The target was UPF0102 protein LBMAG06_06950 from Actinomycetota, possibly a single domain of it.

Target sequence: MTAHERAVVRMARARWAEDLVASTYQRDGYEIIARNWHCREGELDIVAVLQEARVKTIVVVEVRARASNYFGSALESVTPAKQKKLRSAAKKFLAKQSINYSAVRFDVASVMGVKIEIVRDAF

Starting nanobody, numbered sequentially along the chain: EVQLVESGGGLVQTGGSLRLSCTASGSTFSLRSQGWYRQVPGTQYELVAGIDSNGFILYEDSVKGRFTISRDNAKNTLYLQMNSLKPEDTGMYYCAGHPRSSLRTSWGQGTQVTVSS

This is the structural model for those sequences.
């Protein structure tokens, strides 16, 4: 397999991972309000909303596709530098919204093959 | 938005076979990918097999060599051929379509697969 072919497979797997995570959140009662939102500060893979009674939580989900033999946690894959970029991008995203909200939560979802590990409120 | 209806589930003994079908009531042109998911109640959904618009196929490791996903675009139907079934394959199987431009995944209502010893 050439390097080009490996890159194509990696990109397809990343898209599948993101689709799987978004579908899981949707089935768990979240409303997906953005995907692949970008600004100069960074990118947001998935932005979701969870409404629990009067509490509206904005949930930013970072999606990490991993090889099936990976054993580390989802949280370990998001560096402090990446966390800062995600917080900055989320702040810019929310500044452009006309949404009242009570909280912002950052989740990390690791996809290994077709299995998901979700760390809620990861940072 | 595409409506999806699954069929072909049932009760089967270990080692048996089932073929699941998922018929779309609308055009599947807008879908980036389609797949079969399964769930035991109270657990997370897992992708069993998926196929994208370019024909790239992904299987869960435990079903490789036993399950085959295929698509008949003329009939707007997605299939999952399930051979050498095991009790751990028991679950509710859902067909899903992932749109190119919509934030919302289309889900079927599910079809039960039960594999007994």
């Amino acid at each position: 397999m050439t390097a080009h072919e490996r890159a194509v497979v990696r990109m397809a797997r990343a898209r599948w991972a993101e689709d799987l995570v978004a579908s899981t959140y949707q089935r768990d009662g979240y409303e997906i309000i953005a995907r692949n939102w970008h600004c100069r500060e960074g990118e947001l893979d998935i932005v979701a909303v969870l409404q629990e009674a009067r509490v509206k939580t904005i949930v930013v989900v970072e999606v990490r596709a991993r090889a099936s033999n990976y054993f580390g946690s989802a949280l370990e894959s998001v560096t402090p530098a990446k966390q800062k970029k995600l917080r900055s991008a989320a702040k810019k995203f929310l500044a452009k919204q006309s949404i009242n909200y009570s909280a912002v939560r950052f989740d990390v979802a690791s996809v290994m093959g077709v299995k998901i590990e979700i760390v809620r409120d990861a940072f | 938005e595409v409506q999806l209806v699954e069929s072909g589930g049932g009760l089967v003994q270990t080692g048996g076979s089932l073929r699941l079908s998922c018929t779309a009531s609308g055009s599947t042109f807008s879908l980036r990918s389609q797949g079969w998911y399964r769930q035991v109640p109270g657990t997370q959904y897992e992708l069993v097999a998926g196929i994208d618009s370019n024909g790239f196929i992904l299987y869960e490791d435990s079903v490789k060599g036993r399950f085959t996903i295929s698509r008949d675009n003329a009939k707007n139907t997605l299939y999952l051929q399930m051979n050498s079934l095991k009790p751990e394959d028991t679950g509710m199987y859902y067909c899903a379509g992932h749109p190119r431009s919509s934030l919302r995944t289309s889900w079927g209502q599910g079809t039960q697969v039960t594999v007994s010893s």

Every structure and effect on binding described here was a computed prediction, and none was measured.

## Trial 1

Arg32→Gln/Ser33→Ala/Leu103→Phe/Arg104→Trp was expected to weaken the complex. In CDR1, binder Arg32 had formed a salt bridge with target Asp19, though near the like-charged target Arg35. In CDR3, Leu103 had rested on the target strand from Ile32 to Arg35. Glutamine removed the charge and phenylalanine added bulk, but the variant could not be placed reliably, so its contacts were unknown.

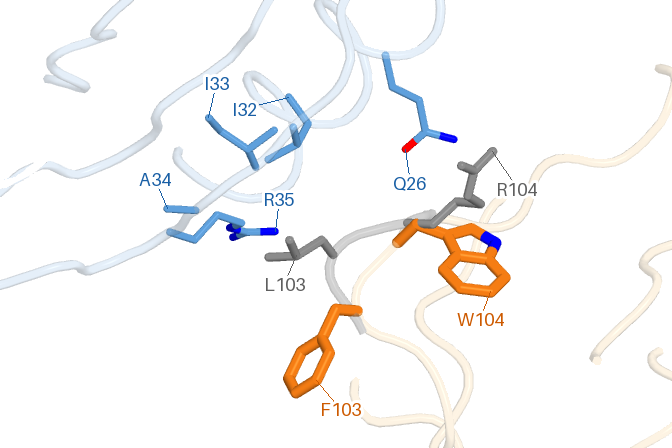
Leu103→Phe/Arg104→Trp overlaid on the earlier pose near target Gln26 and Ile32 to Arg35, with old side chains gray, new ones orange and target residues blue. Here and below, any dashes link polar atoms that lie close in one sampled model; the description keeps to bonds found in a majority of the models.

## Trial 2

Against the working design, still the starting sequence, Arg32→Gly/Asp52→Tyr/Thr105→Val was predicted to give a poorer binder. Thr105 in CDR3 had hydrogen-bonded to target Ser23 and, through a backbone interaction, to Gln26. Valine has threonine's shape without its hydroxyl, and glycine cannot form a salt bridge. Either loss may have contributed, though no dependable pose emerged.

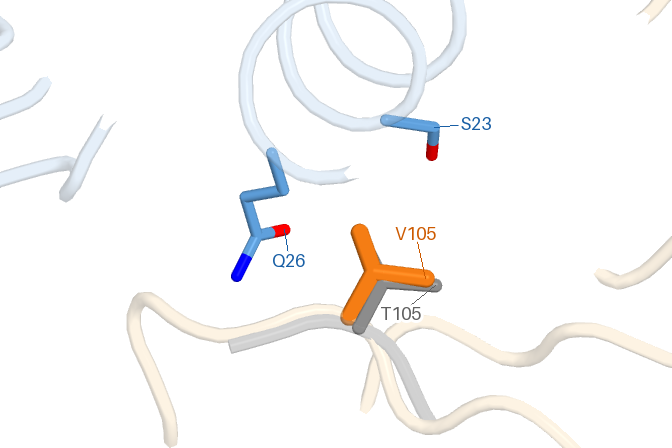
Thr105→Val beside target Ser23 and Gln26.

## Trial 3

Here Arg32→Gly/Gly50→Ala/Asp52→Ser/Arg104→Ala lowered predicted binding. Gly50 and Asp52 in CDR2 had only grazed target Trp16, as Arg104 had target Gln26. The clearest interaction removed was again the salt bridge to target Asp19, but the uncertain placement left the cause open.

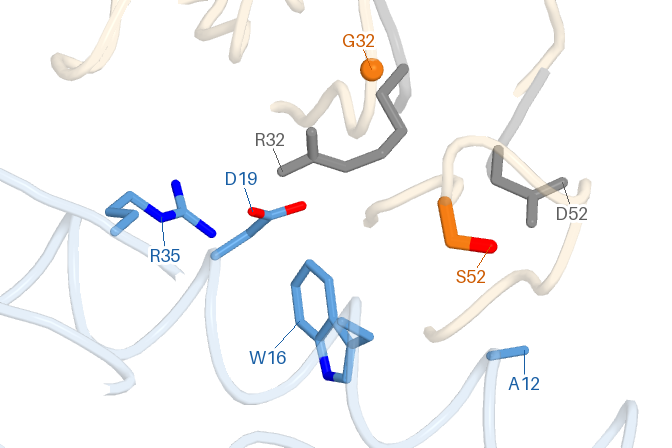
Arg32→Gly/Asp52→Ser with target Ala12, Trp16, Asp19 and Arg35.

## Trial 4

For modelled binding, Gly50→Pro/Tyr59→Asn/Leu103→Lys was detrimental, and the binder found no convincing position. Lysine brought a positive charge to a site bordered by the target's Ile32, Ile33 and Arg35, plausibly a poor match. Proline may also have strained the backbone at the start of CDR2. Binder Tyr59 had held no lasting contact.

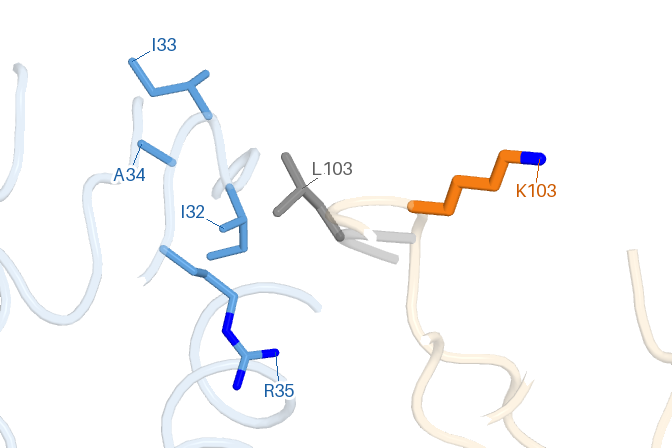
Leu103→Lys beside target Ile32, Ile33, Ala34 and Arg35.

## Trial 5

Gln34→Arg/Gly50→Trp/Arg104→His/Thr105→Gln was expected to loosen the complex. Binder Gln34 and Gly50 had both lain at the edge of target Trp16, where larger side chains might not fit. Glutamine at 105 remained polar but was perhaps too long to reproduce threonine's bond to target Ser23. No trustworthy structure was available to check either idea.

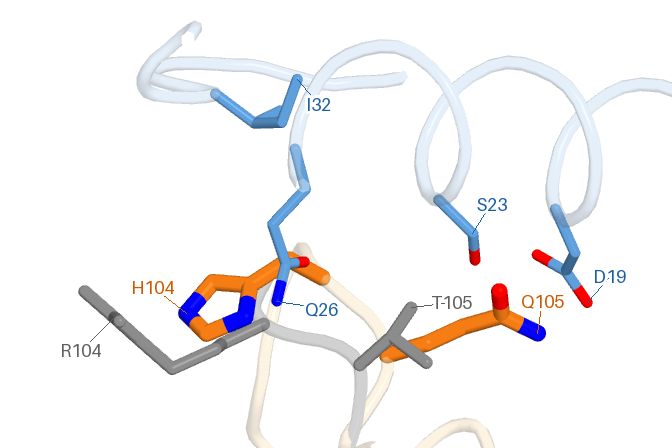
Arg104→His/Thr105→Gln overlaid on the earlier pose near target Asp19, Ser23, Gln26 and Ile32.

## Trial 6

Relative to the working design, Arg32→Tyr/Ser33→Leu/Ile51→Leu/Leu103→Asn made a poorer predicted binder, with an unresolved pose. Leucine might have crowded target Trp16, which binder Ser33 already touched. Asparagine is close to leucine in size but polar, so it probably suited the target strand's isoleucines less well. The charge facing target Asp19 was also gone.

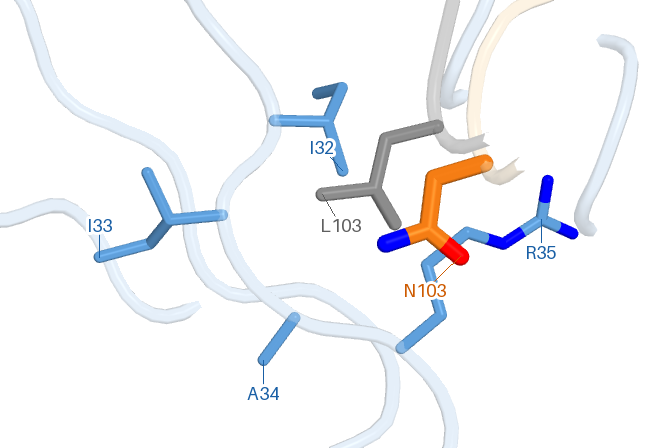
Leu103→Asn against target Ile32 to Arg35.

## Trial 7

Arg32→Ser/Ser33→Phe/Phe56→Tyr/Leu103→Pro reduced computed binding. Phe56 in CDR2 had covered target Val9, Ala12 and Trp16, and tyrosine added a hydroxyl to that nonpolar helical patch. Proline shortened the side chain facing the target strand and restricted the CDR3 backbone. With no reliable pose, these effects could not be separated from the CDR1 mutations.

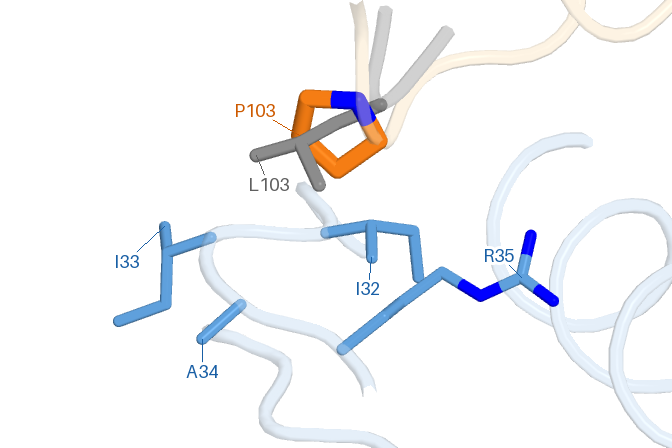
Leu103→Pro next to target Ile32 to Arg35.

## Trial 8

As far as predicted binding went, Ser33→Pro/Leu58→Phe/Tyr59→Arg was unfavorable. Leu58 in CDR2 had lain against target Trp16 and Val114, where a rigid ring might fit less easily, and proline could have distorted CDR1. The placement was uncertain even though binder Arg32 and Leu103 were both retained.

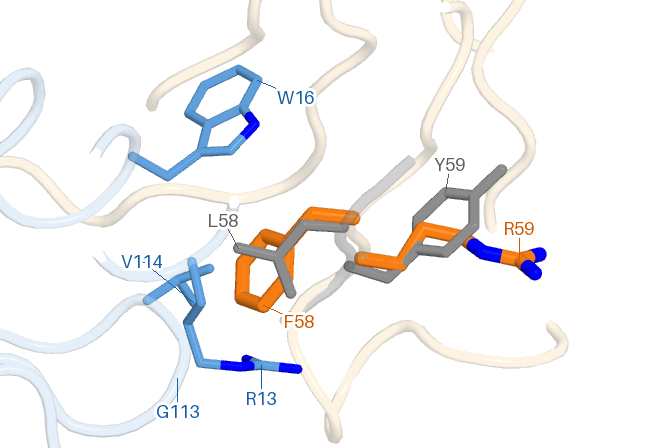
Leu58→Phe/Tyr59→Arg overlaid on the earlier pose near target Arg13, Trp16, Gly113 and Val114.

## Trial 9

Arg32→Tyr/Ser33→Gly/Phe56→Arg/Arg104→Lys was expected to destabilize the complex, and its geometry remained doubtful. The mutations removed the partner of target Asp19 and a small side chain touching target Trp16. Arginine at 56 also brought positive charge toward a target helix already carrying Arg13 and Arg15, a possible source of repulsion.

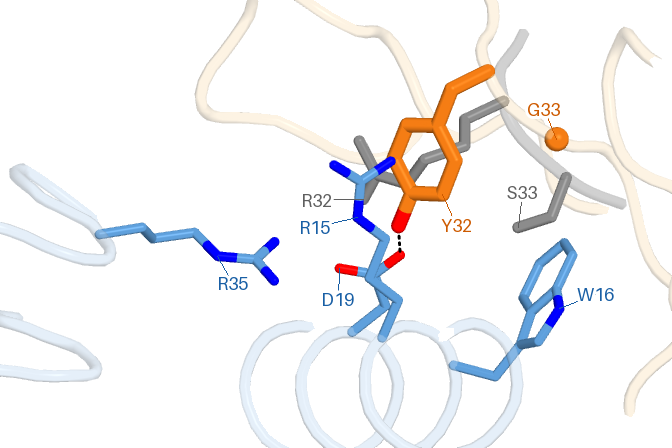
Arg32→Tyr/Ser33→Gly with target Arg15, Trp16, Asp19 and Arg35.

## Trial 10

Gly50→Glu/Ile51→Phe/Leu103→Gly was predicted to bind less well than the working design. Glycine left no side chain to cover the target strand, while positions 50 and 51 grew larger at the margin of target Trp16. Lost coverage or crowding could have been responsible, but no credible pose showed which.

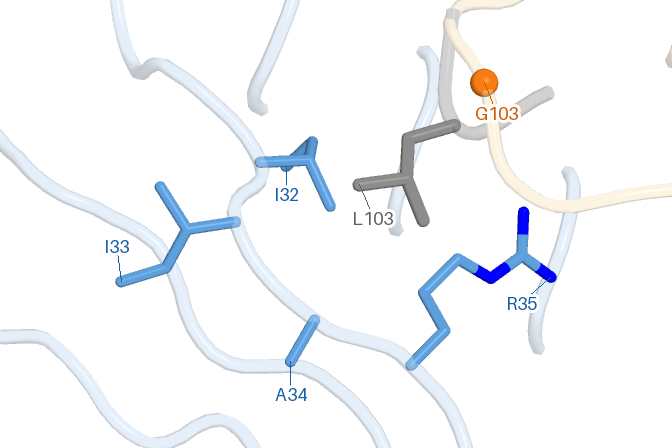
Leu103→Gly overlaid on the earlier pose beside target Ile32 to Arg35.

## Trial 11

Here Leu58→Asn/His98→Thr/Leu103→Met/Arg104→Phe decreased modelled binding. His98 in CDR3 had touched target Asp19 and hydrogen-bonded to Ser23, and threonine may have been too short to reach them. Asparagine offered target Trp16 and Val114 less nonpolar surface, while methionine stayed hydrophobic but added flexibility. The new contacts could not be determined.

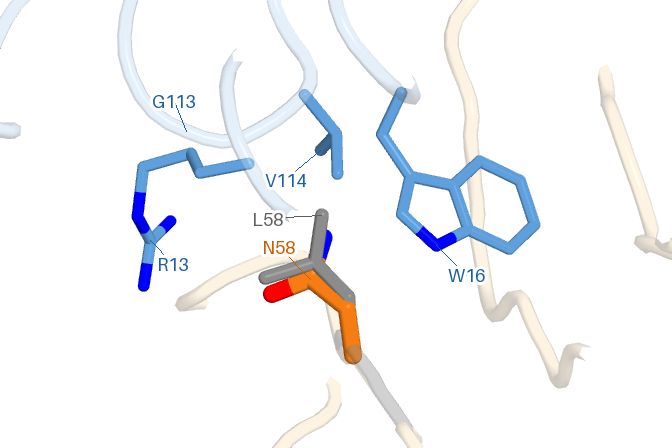
Leu58→Asn overlaid on the earlier pose near target Arg13, Trp16, Gly113 and Val114.

## Trial 12

For computed binding, Ile51→Phe/Asp52→Tyr/Leu58→Phe/Arg104→Trp was harmful. Every new side chain was aromatic, yet only Leu58 had made substantial contact before. The CDR2 rings may have overfilled the space around target Trp16, although no settled pose supported that reading. The starting sequence remained the working design.

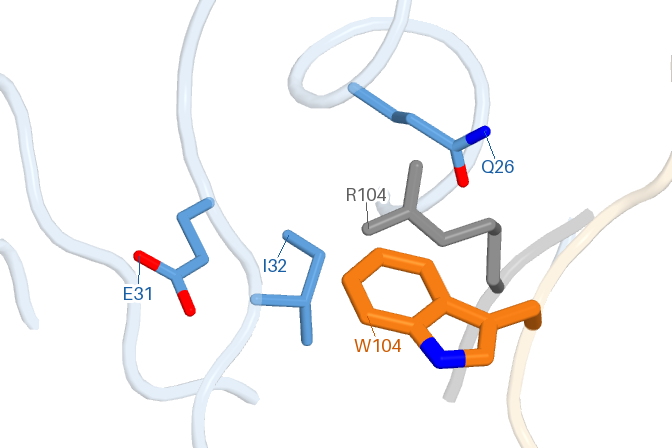
Arg104→Trp overlaid on the earlier pose near target Gln26, Glu31 and Ile32.

## Trial 13

Phe56→Ile/Leu58→Glu/Tyr59→Lys/Leu103→Ile was expected to strengthen the complex, and it became the working design. Glu58 gave up target Val114 but stayed against Trp16 and gained a salt bridge with Arg13. An acid plausibly suited this site because its carbon stem could lie on the ring while its tip met the arginine.

Binder Ile56 retained only target Val9, and Lys59 just brushed Val114. Binder Ile103 kept target Ile32, Ile33 and Arg35 but lost Ala34. The salt bridge may have outweighed the reduced packing, though no mutation was tested alone.

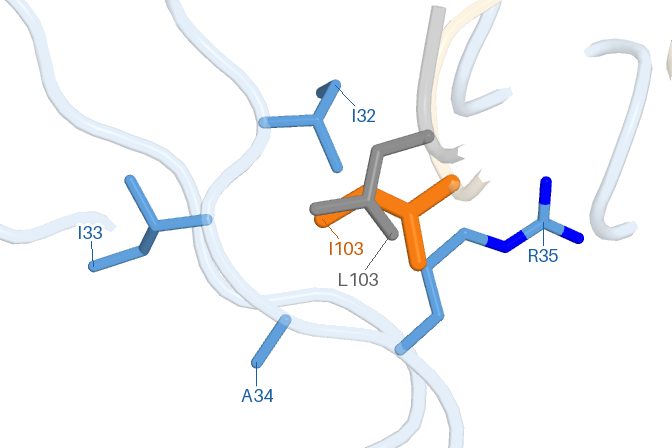
Leu103→Ile beside target Ile32, Ile33, Ala34 and Arg35.

## Trial 14

Against the new working design, Gln34→His/Gly50→Leu/Asn54→Tyr/Ile103→Phe was predicted to give a far poorer binder, with no reliable placement. Asn54 in CDR2 had only skimmed target Val8 and Arg15. All the replacements added bulk, so crowding near the target helix, or on the strand where Ile103 had rested, was a possible cause.

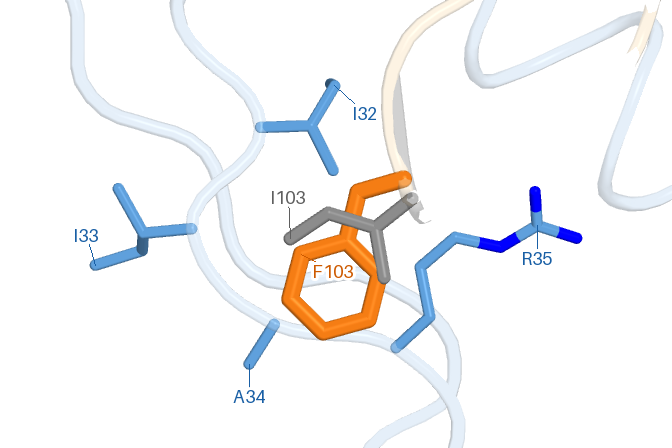
Ile103→Phe against target Ile32 to Arg35.

## Trial 15

Ser33→Glu/Ile103→Leu/Thr105→Ile sharply lowered predicted binding and left the pose undetermined. In the working design, binder Ser33 hydrogen-bonded to target Asp19, so glutamate probably set one acid against another. Isoleucine at 105 removed the hydroxyl available to target Ser23. Leucine merely restored the starting residue at 103, and its share of the effect was unknown.

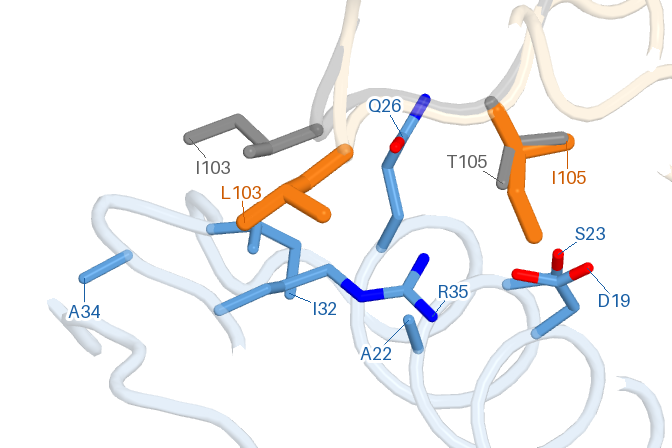
Ile103→Leu/Thr105→Ile overlaid on the earlier pose near target Asp19, Ser23, Gln26, Ile32 and Arg35.

## Trial 16

For modelled binding, Gly50→Asn/Ile56→Thr/Arg104→Tyr was strongly detrimental. Threonine made the side chain facing target Val9 smaller and more polar. The other positions had made only marginal contact, and without a dependable pose, the size of the loss went unexplained.

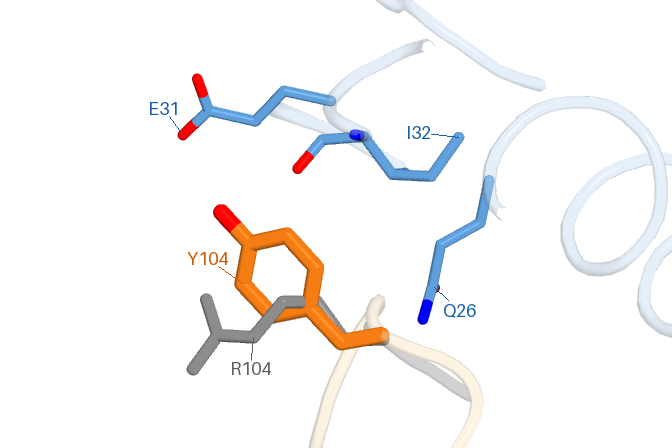
Arg104→Tyr overlaid on the earlier pose near target Gln26, Glu31 and Ile32.

## Trial 17

Asp52→Asn/Ser53→Glu/Lys59→Tyr was expected to tighten the complex and was carried forward. Ser53 in CDR2 had made no persistent contact, whereas Glu53 lay against target Arg15 and formed a salt bridge with it. Asp52 had just reached target Ala12, while neutral Asn52 settled on Trp16. Tyr59, the starting residue restored, grazed target Val114 as lysine had.

Elsewhere, binder Asn54 gained target Ala12 and Glu58 slipped off Trp16. Pairing another of the helix's arginines with an acid was a plausible source of the gain.

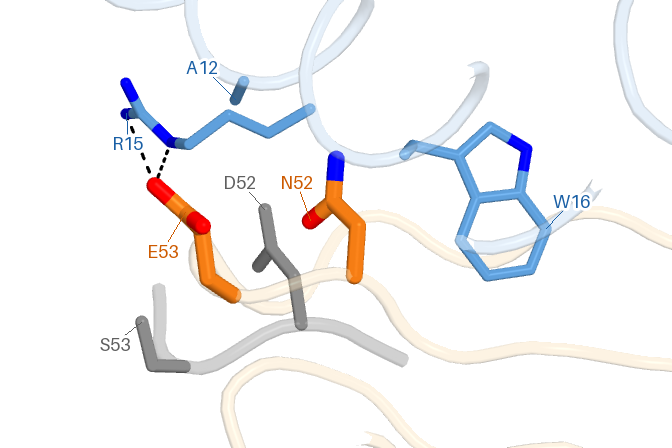
Asp52→Asn/Ser53→Glu with target Ala12, Arg15 and Trp16.

## Trial 18

Ser33→Thr/Asn54→Val/His98→Lys/Ser102→Ala was predicted to make a better binder and became the working design. Binder Thr33 kept serine's contact with target Trp16 and hydrogen bond to Asp19, and added packing against Asp19, perhaps through its extra methyl. Val54 met target Ala12 as asparagine had, now with a nonpolar surface. Ala102, like serine, made no lasting contact.

Lys98 stayed against target Asp19 but lost histidine's hydrogen bonds to Ser23 and the Asp19 backbone, and approached the like-charged Arg35, so it did not obviously help. Meanwhile binder Ile103 gained a backbone hydrogen bond to target Arg35, Glu58 returned to Trp16, and Ile56 engaged Val9. The benefit may have come from a closer overall fit.

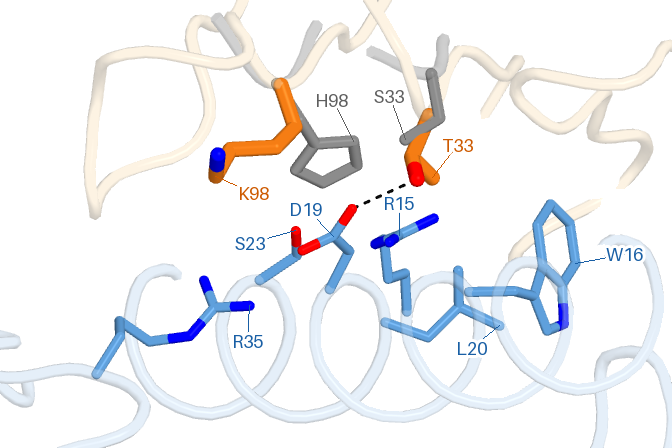
Ser33→Thr/His98→Lys with target Arg15, Trp16, Asp19, Leu20, Ser23 and Arg35.

## Trial 19

Here Thr28→Asn/Ser30→Asp/Ile57→Thr/Pro99→Leu lowered predicted binding and was not kept. None of these binder positions held a steady contact before or after, so contacts did not explain the result. A change in loop shape, for instance on losing the CDR3 proline, was one possibility.

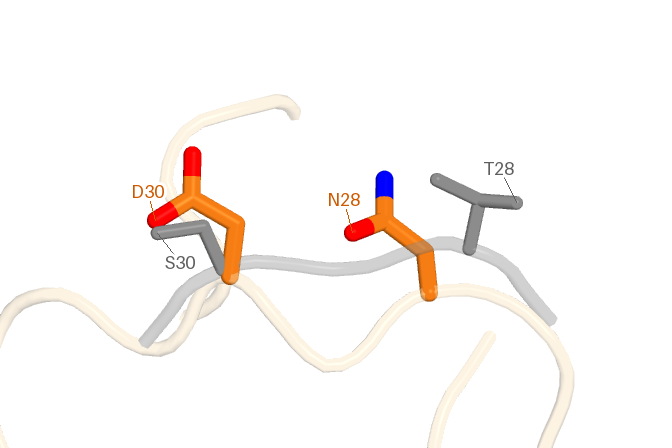
Thr28→Asn/Ser30→Asp, with no target residue close enough to be drawn.

## What the target favored

The best design came from trial 18 and included the mutations retained from trials 13 and 17. It was predicted to bind far better than the start, with a confidently modelled interface.

Final sequence: EVQLVESGGGLVQTGGSLRLSCTASGSTFSLRTQGWYRQVPGTQYELVAGINEVGIIEYEDSVKGRFTISRDNAKNTLYLQMNSLKPEDTGMYYCAGKPRSAIRTSWGQGTQVTVSS

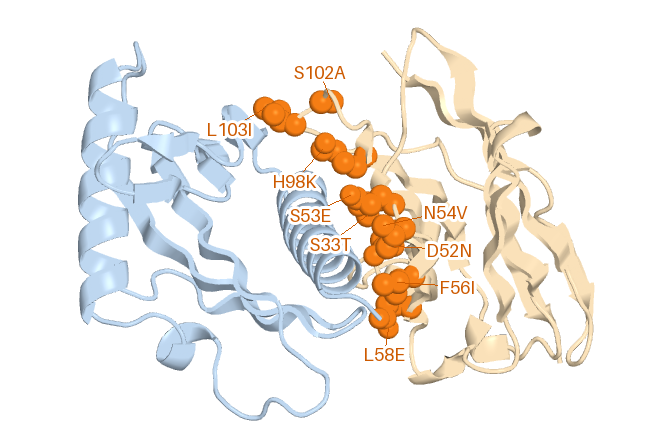
The final complex, with the target pale blue, the binder pale orange and side chains differing from the start as orange spheres.

The predictions favored charge pairing along the target helix: binder glutamates at 53 and 58 for target Arg15 and Arg13, and arginine at 32 for Asp19. At the edges, binder Asp61 paired with target Lys115, and Arg104 with Glu31. Compact nonpolar side chains suited binder positions 54, 56 and 103, facing target Ala12, Val9 and the Ile32 to Arg35 strand, respectively. Threonines at 33 and 105 supplied hydrogen bonds to target Asp19 and Ser23, and Asn52 rested on Trp16.

The unmutated framework also carried the interface, with binder Leu47 on target Trp16, Leu20 and Val114, and Tyr45 and Trp107 against Arg27.

The predictions disfavored replacing binder Gly50, Arg32, Arg104 or Thr105, adding bulk around target Trp16, putting an acid at 33, and placing aromatic, polar or very small residues at 103. Because mutations always came in groups, these preferences remained inferences.